Interviewer: The target is the protein component of ribonuclease P from the Terrabacteria group: MLSRPQDFAALQEHGAMRSHPLLAARTRRTDLETTRFGLATGRVLGSAVVRNRVRRRLREALRVMAPSFQPGWDVLIIARPAIVAADHEAVVTALGRLLGRAGVLGGREA

The starting binder is a nanobody: QVQLQESGGGLVQAGGSLRLSCAASGSNLRILLAGWYRQAPGKQREFVAISDSEEADYAGSVKGRFTISRDNAKNTVYLQMNSLEPEDTAVYYCNVITPRGGYWGQGTQVTVSA

Computed backbone of the complex, before any changes:
Amino acid sequence: MLSRPQDFAALQEHGAMRSHPLLAARTRRTDLETTRFGLATGRVLGSAVVRNRVRRRLREALRVMAPSFQPGWDVLIIARPAIVAADHEAVVTALGRLLGRAGVLGGREA
Amino acid sequence: QVQLQESGGGLVQAGGSLRLSCAASGSNLRILLAGWYRQAPGKQREFVAISDSEEADYAGSVKGRFTISRDNAKNTVYLQMNSLEPEDTAVYYCNVITPRGGYWGQGTQVTVSA
Repeated sequence: MLSRPQDFAALQEHGAMRSHPLLAARTRRTDLETTRFGLATGRVLGSAVVRNRVRRRLREALRVMAPSFQPGWDVLIIARPAIVAADHEAVVTALGRLLGRAGVLGGREA
Repeated sequence: QVQLQESGGGLVQAGGSLRLSCAASGSNLRILLAGWYRQAPGKQREFVAISDSEEADYAGSVKGRFTISRDNAKNTVYLQMNSLEPEDTAVYYCNVITPRGGYWGQGTQVTVSA
């Protein structure tokens, strides 16, 4: 996961932005051997309980998709209010559309 | 588990067309997203096309020339490639994302000669 303040700030300032009704993604190429994810689940989503539920669903969707990520990306996923009502399949579909278009989905050599 | 088998690649002259197929098989198969990616020699694998049940998105370099489609009854994903250029030469990979995971085929070679 993204953890350093300067990495997070660089992504927010310089990352390419793509949007979906449920969420948005900012992405930036890196030289790292891994791809790192940050989650932004703001107060617009609702209570702390609601925000934690959204965060858990996003982490599960990312886990399901992990075999499809290629290395070398920093990704900030920004939850939008409509995601509160979305089920697992809708979240996976939204992530896949955004990350596929961004180039974060690229598969792995066997 | 889900297995993917690509077919339809080959050698074609510039300006020609090919149709790639990707047959998905396995138990409890439910495809949320299907996609095509390609890798040219010495380059990273790049996005070509992705679709869900309603919409499709394409890389700018192929938009208007390539069409992704699928036949849900046959669990088969297609990529129709028209107006091929030498720059389209690559190994093409099918990707399928289900509620339980993402899966890749082993790839099919497409070679476009001048």

Where does it sit?

Designer: Mainly on the target's helical stretch from H88 to R101, the loop at L105 to G107, and the region around V64 and S68. Nothing here is measured; every structure and outcome is a prediction. Numbering runs sequentially along each chain, without an antibody scheme.

Interviewer: Does the first substitution, D52→R in CDR2, outperform the starting design?

Designer: No, it is predicted to underperform. Binder D52 rests against target T93 and forms a salt bridge with target R97. Arginine keeps the T93 contact but puts a positive charge beside R97, probably turning attraction into repulsion.

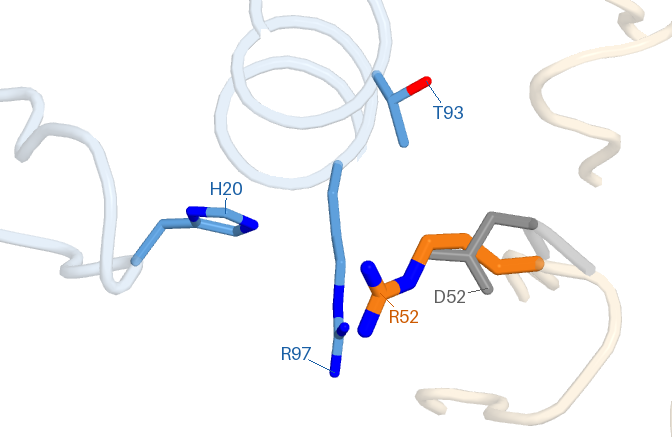
D52→R near target H20, T93 and R97, with the old side chain gray, the new one orange and target residues blue. In every panel, a dashed line is a polar contact in that particular model; a bond that most other predictions lack is treated as absent in the text.

Interviewer: Is T98→N in CDR3 a gain or a loss?

Designer: Seemingly neither, in the model. Threonine only grazes target V64 and V92, and asparagine grazes V64 alone, so little appears to be at stake.

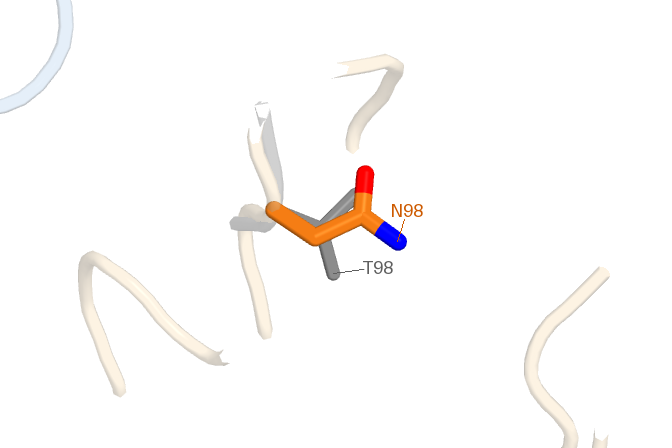
T98→N, with no target residue close enough to draw.

Interviewer: Would skipping N95→E in CDR3 mean missing a better binder?

Designer: No, predicted binding is about the same. Glutamate turns a faint contact with target S68 into a hydrogen bond, while binder W104 trades target G106 for P67. An extra hydrogen bond need not bring a net gain.

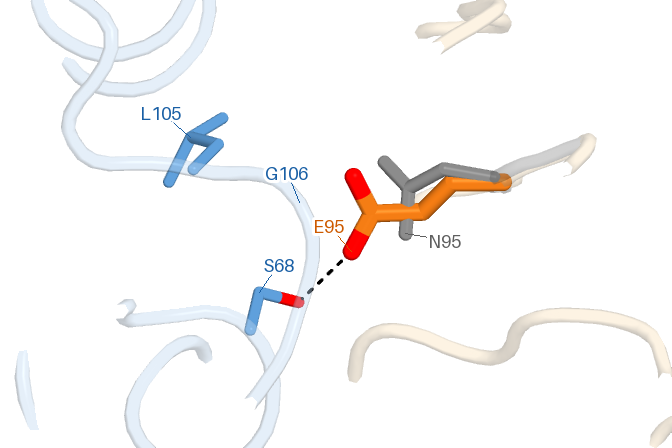
N95→E with target S68, L105 and G106.

Interviewer: Verdict on D52→N?

Designer: Detrimental, as computed. Asparagine is close to aspartate in size but uncharged. It loses the T93 contact and the salt bridge, only brushing target R97. Together with the arginine result, this suggests that the negative charge matters, so D52 stays.

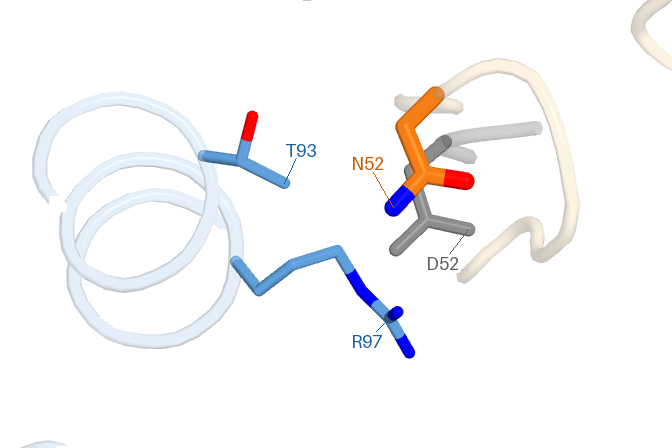
D52→N with target T93 and R97.

Interviewer: Does L33→Y in CDR1 outperform the starting design?

Designer: No, it is predicted to do far worse. Leucine lies against target T93, G96 and R97, whereas tyrosine contacts G96 and L105. Binder R30, F47 and D57 also lose contacts. The ring may be too bulky to sit so close to the helix.

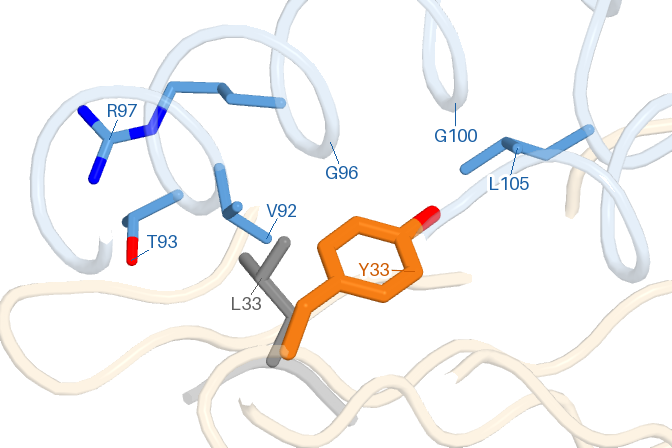
L33→Y with target V92, T93, G96, R97, G100 and L105.

Interviewer: Gain or loss for G101→R in CDR3?

Designer: A predicted gain, making this the current lead. Glycine skims target V64, and arginine skims both V64 and P67. Such light contacts do not really explain the improvement, though replacing glycine might steady the loop.

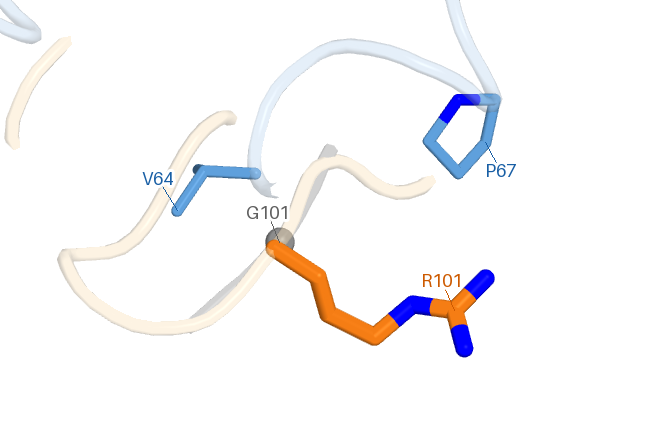
G101→R with target V64 and P67.

Interviewer: If I pass over E55→Q in CDR2, do I miss an improvement?

Designer: No, it is expected to bind much like the current lead. The salt bridge to target R97 becomes a hydrogen bond, which seems an adequate replacement here.

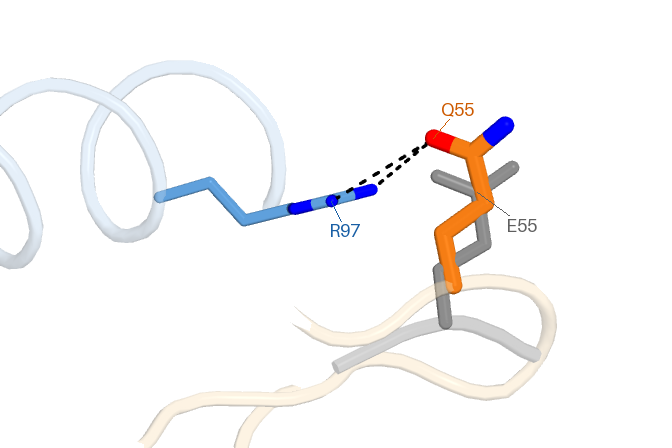
E55→Q with target R97.

Interviewer: What is the verdict on R30→K in CDR1?

Designer: Neutral in the prediction. Both long, positive side chains lie against target E89 and form a salt bridge with it. The current lead keeps arginine.

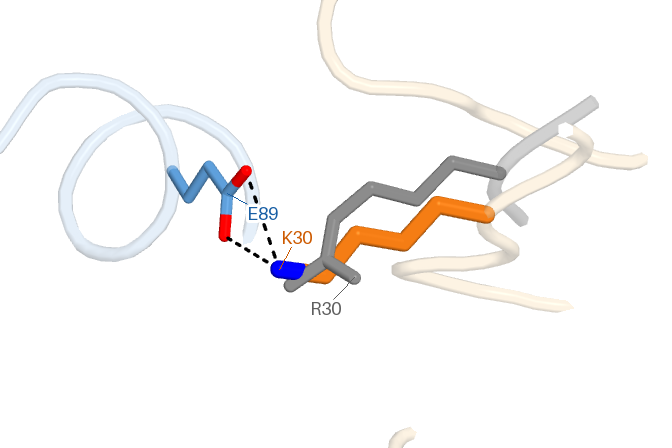
R30→K with target E89.

Interviewer: Does E55→S beat the current lead?

Designer: No, they are predicted to perform alike. Even small serine replaces the salt bridge with a hydrogen bond to target R97. Binder position 55 apparently needs neither charge nor length, though E55 remains.

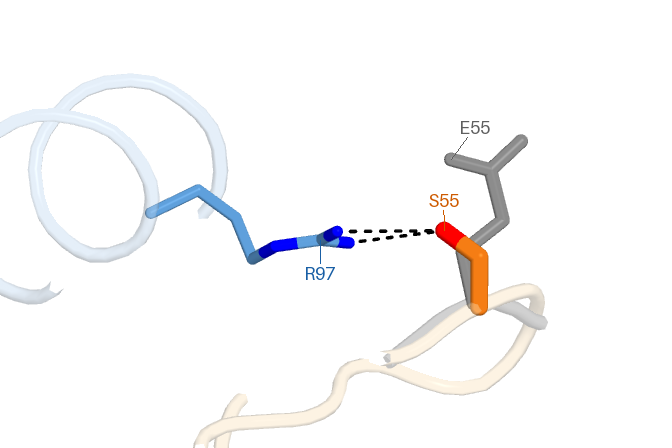
E55→S with target R97.

Interviewer: Is R101→I in the binder a gain or a loss?

Designer: A wash, computationally. Isoleucine settles against target P67, where arginine just brushes P67 and V64. The earlier gain therefore probably does not depend on positive charge. Arginine stays.

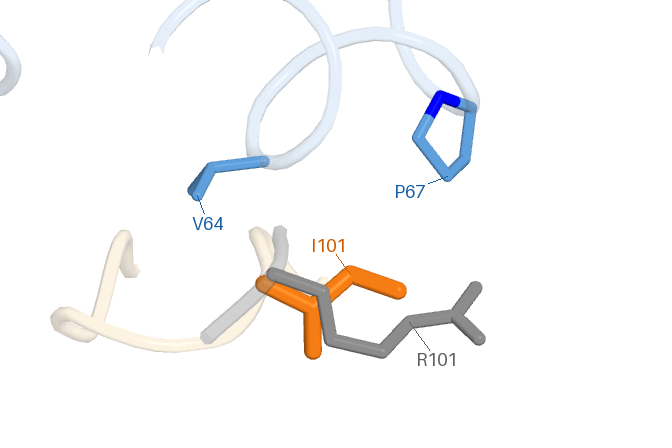
R101→I with target V64 and P67.

Interviewer: Would leaving out L33→N cost me a better binder?

Designer: Yes, predicted binding improves, and it joins G101→R in the current lead. Asparagine gives up leucine's packing on target G96 and R97 but stays against T93 and hydrogen bonds to its backbone. A compact polar group seems to suit this spot, where tyrosine fits poorly.

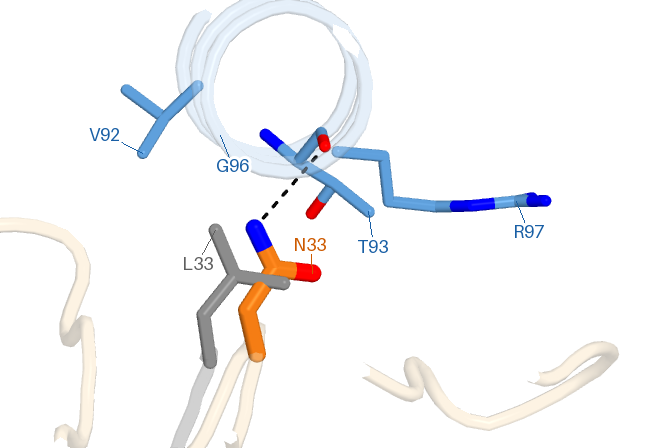
L33→N with target V92, T93, G96 and R97.

Interviewer: Your verdict on I97→R in CDR3?

Designer: Predicted to be detrimental. Arginine retains isoleucine's contact with target M65 and adds packing on V92, a hydrogen bond to S68 and a salt bridge with E109. However, binder R45 loses its backbone hydrogen bond to target Q70 and its packing on G106, and binder P99 loses its backbone bond to target H88. Accommodating arginine may disturb more than it adds.

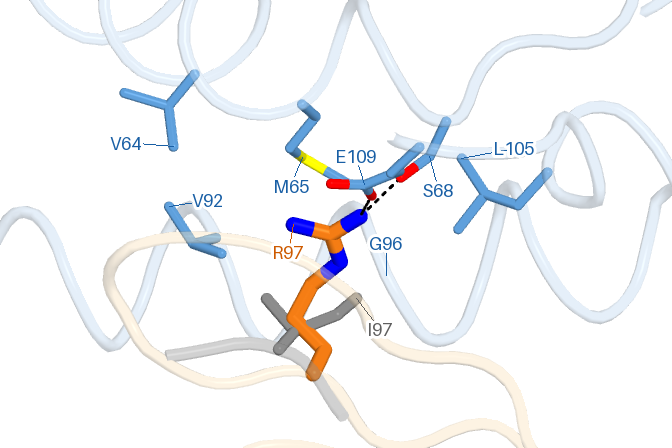
I97→R with target V64, M65, S68, V92, G96, L105 and E109.

Interviewer: Does A56→T in CDR2 outperform the current lead?

Designer: Yes, in the model it does, and it is carried forward. Neither residue makes steady contact with the target. Elsewhere, binder Y37 gains packing on target G100, while binder I97 leaves target M65. The effect may be indirect; the contacts do not settle it.

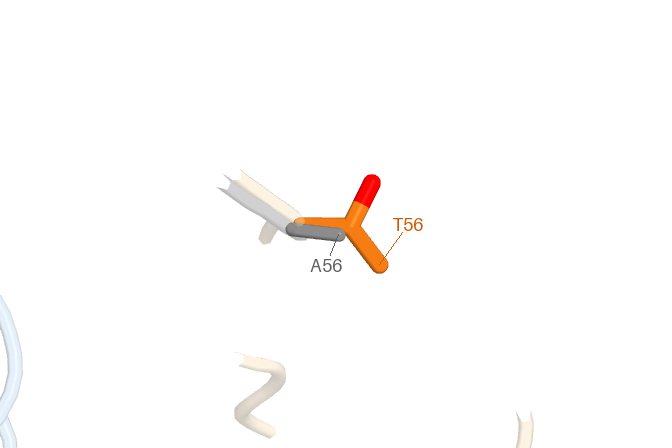
A56→T, with no target residue near enough to show.

Interviewer: Gain or loss with L32→N in CDR1?

Designer: A large predicted loss. Leucine packs against target E89 and V92. Asparagine instead hydrogen bonds to T93 and the E89 backbone, and binder R30 stops packing on E89. Those bonds probably cannot replace nonpolar cover over V92, even though the same swap helps next door.

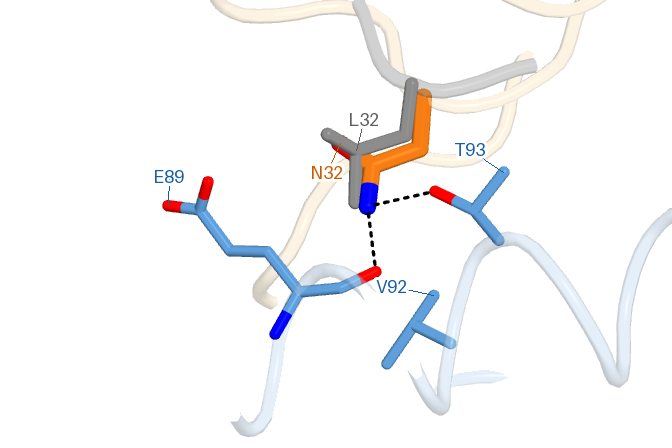
L32→N with target E89, V92 and T93.

Interviewer: If I set aside P99→Y in CDR3, am I missing anything better?

Designer: No, computed binding declines sharply. Tyrosine preserves both the backbone hydrogen bond to target H88 and the packing on E89. Farther off, some contacts appear, but binder Y37, Q44 and W104 lose interactions with target G100, Q70 and S68, respectively. Proline's rigid ring may hold the loop in a shape that suits the wider interface.

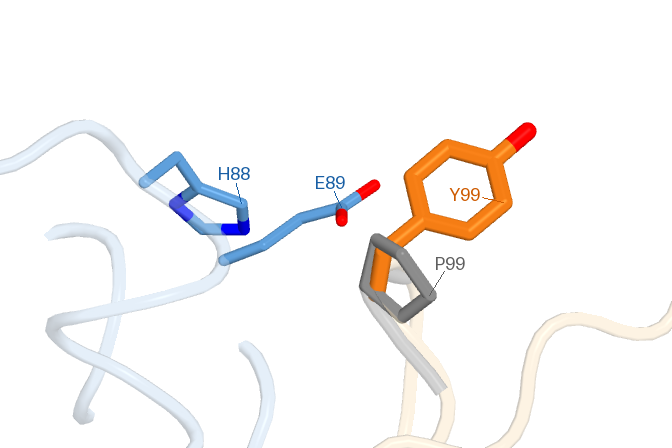
P99→Y with target H88 and E89.

Interviewer: Verdict on S53→E in CDR2?

Designer: Neutral, by prediction. Neither side chain steadily touches the target, so the added charge finds no lasting partner. Binder Y37 loses its G100 contact without evident cost, which cautions against crediting that contact for the A56→T gain.

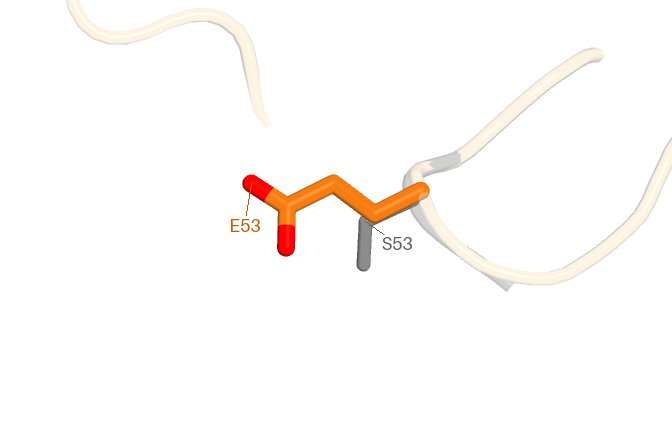
S53→E, with no target residue within drawing range.

Interviewer: Which design comes out best overall?

Designer: The one carrying L33→N/A56→T/G101→R. It is predicted to bind far better than the start, with a confidently modelled interface.

Its sequence is: QVQLQESGGGLVQAGGSLRLSCAASGSNLRILNAGWYRQAPGKQREFVAISDSEETDYAGSVKGRFTISRDNAKNTVYLQMNSLEPEDTAVYYCNVITPRRGYWGQGTQVTVSA

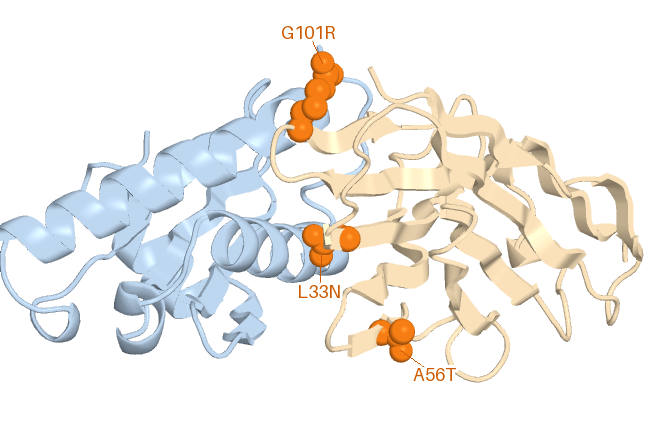
The final complex, with the target pale blue, the binder pale orange and side chains that differ from the start as orange spheres.

Interviewer: So what does this target want from a binder?

Designer: The predictions favor matching the chemistry along its helix. Target E89 pairs with a positive side chain at binder position 30, either arginine or lysine. Target V92 suits nonpolar L32, while the T93 backbone suits compact, polar N33. Target R97 favors negative D52, with glutamate, glutamine or serine acceptable at binder position 55.

In CDR3, the predictions favor keeping I97 and P99, and having arginine or isoleucine rather than glycine at 101. Threonine is preferred to alanine at binder position 56, for unclear reasons. Other modelled contacts go untested by substitution: binder D57 pairs with target R101, binder Y37 and F47 cover target G100, and framework residues Q44, R45 and W104 engage the region around target S68, Q70 and G106.

The changes to avoid, on these predictions, are removing or reversing the binder's charge at 52, putting tyrosine at 33 or 99, and trading the nonpolar side chains at 32 and 97 for polar ones, even when those bring new hydrogen bonds.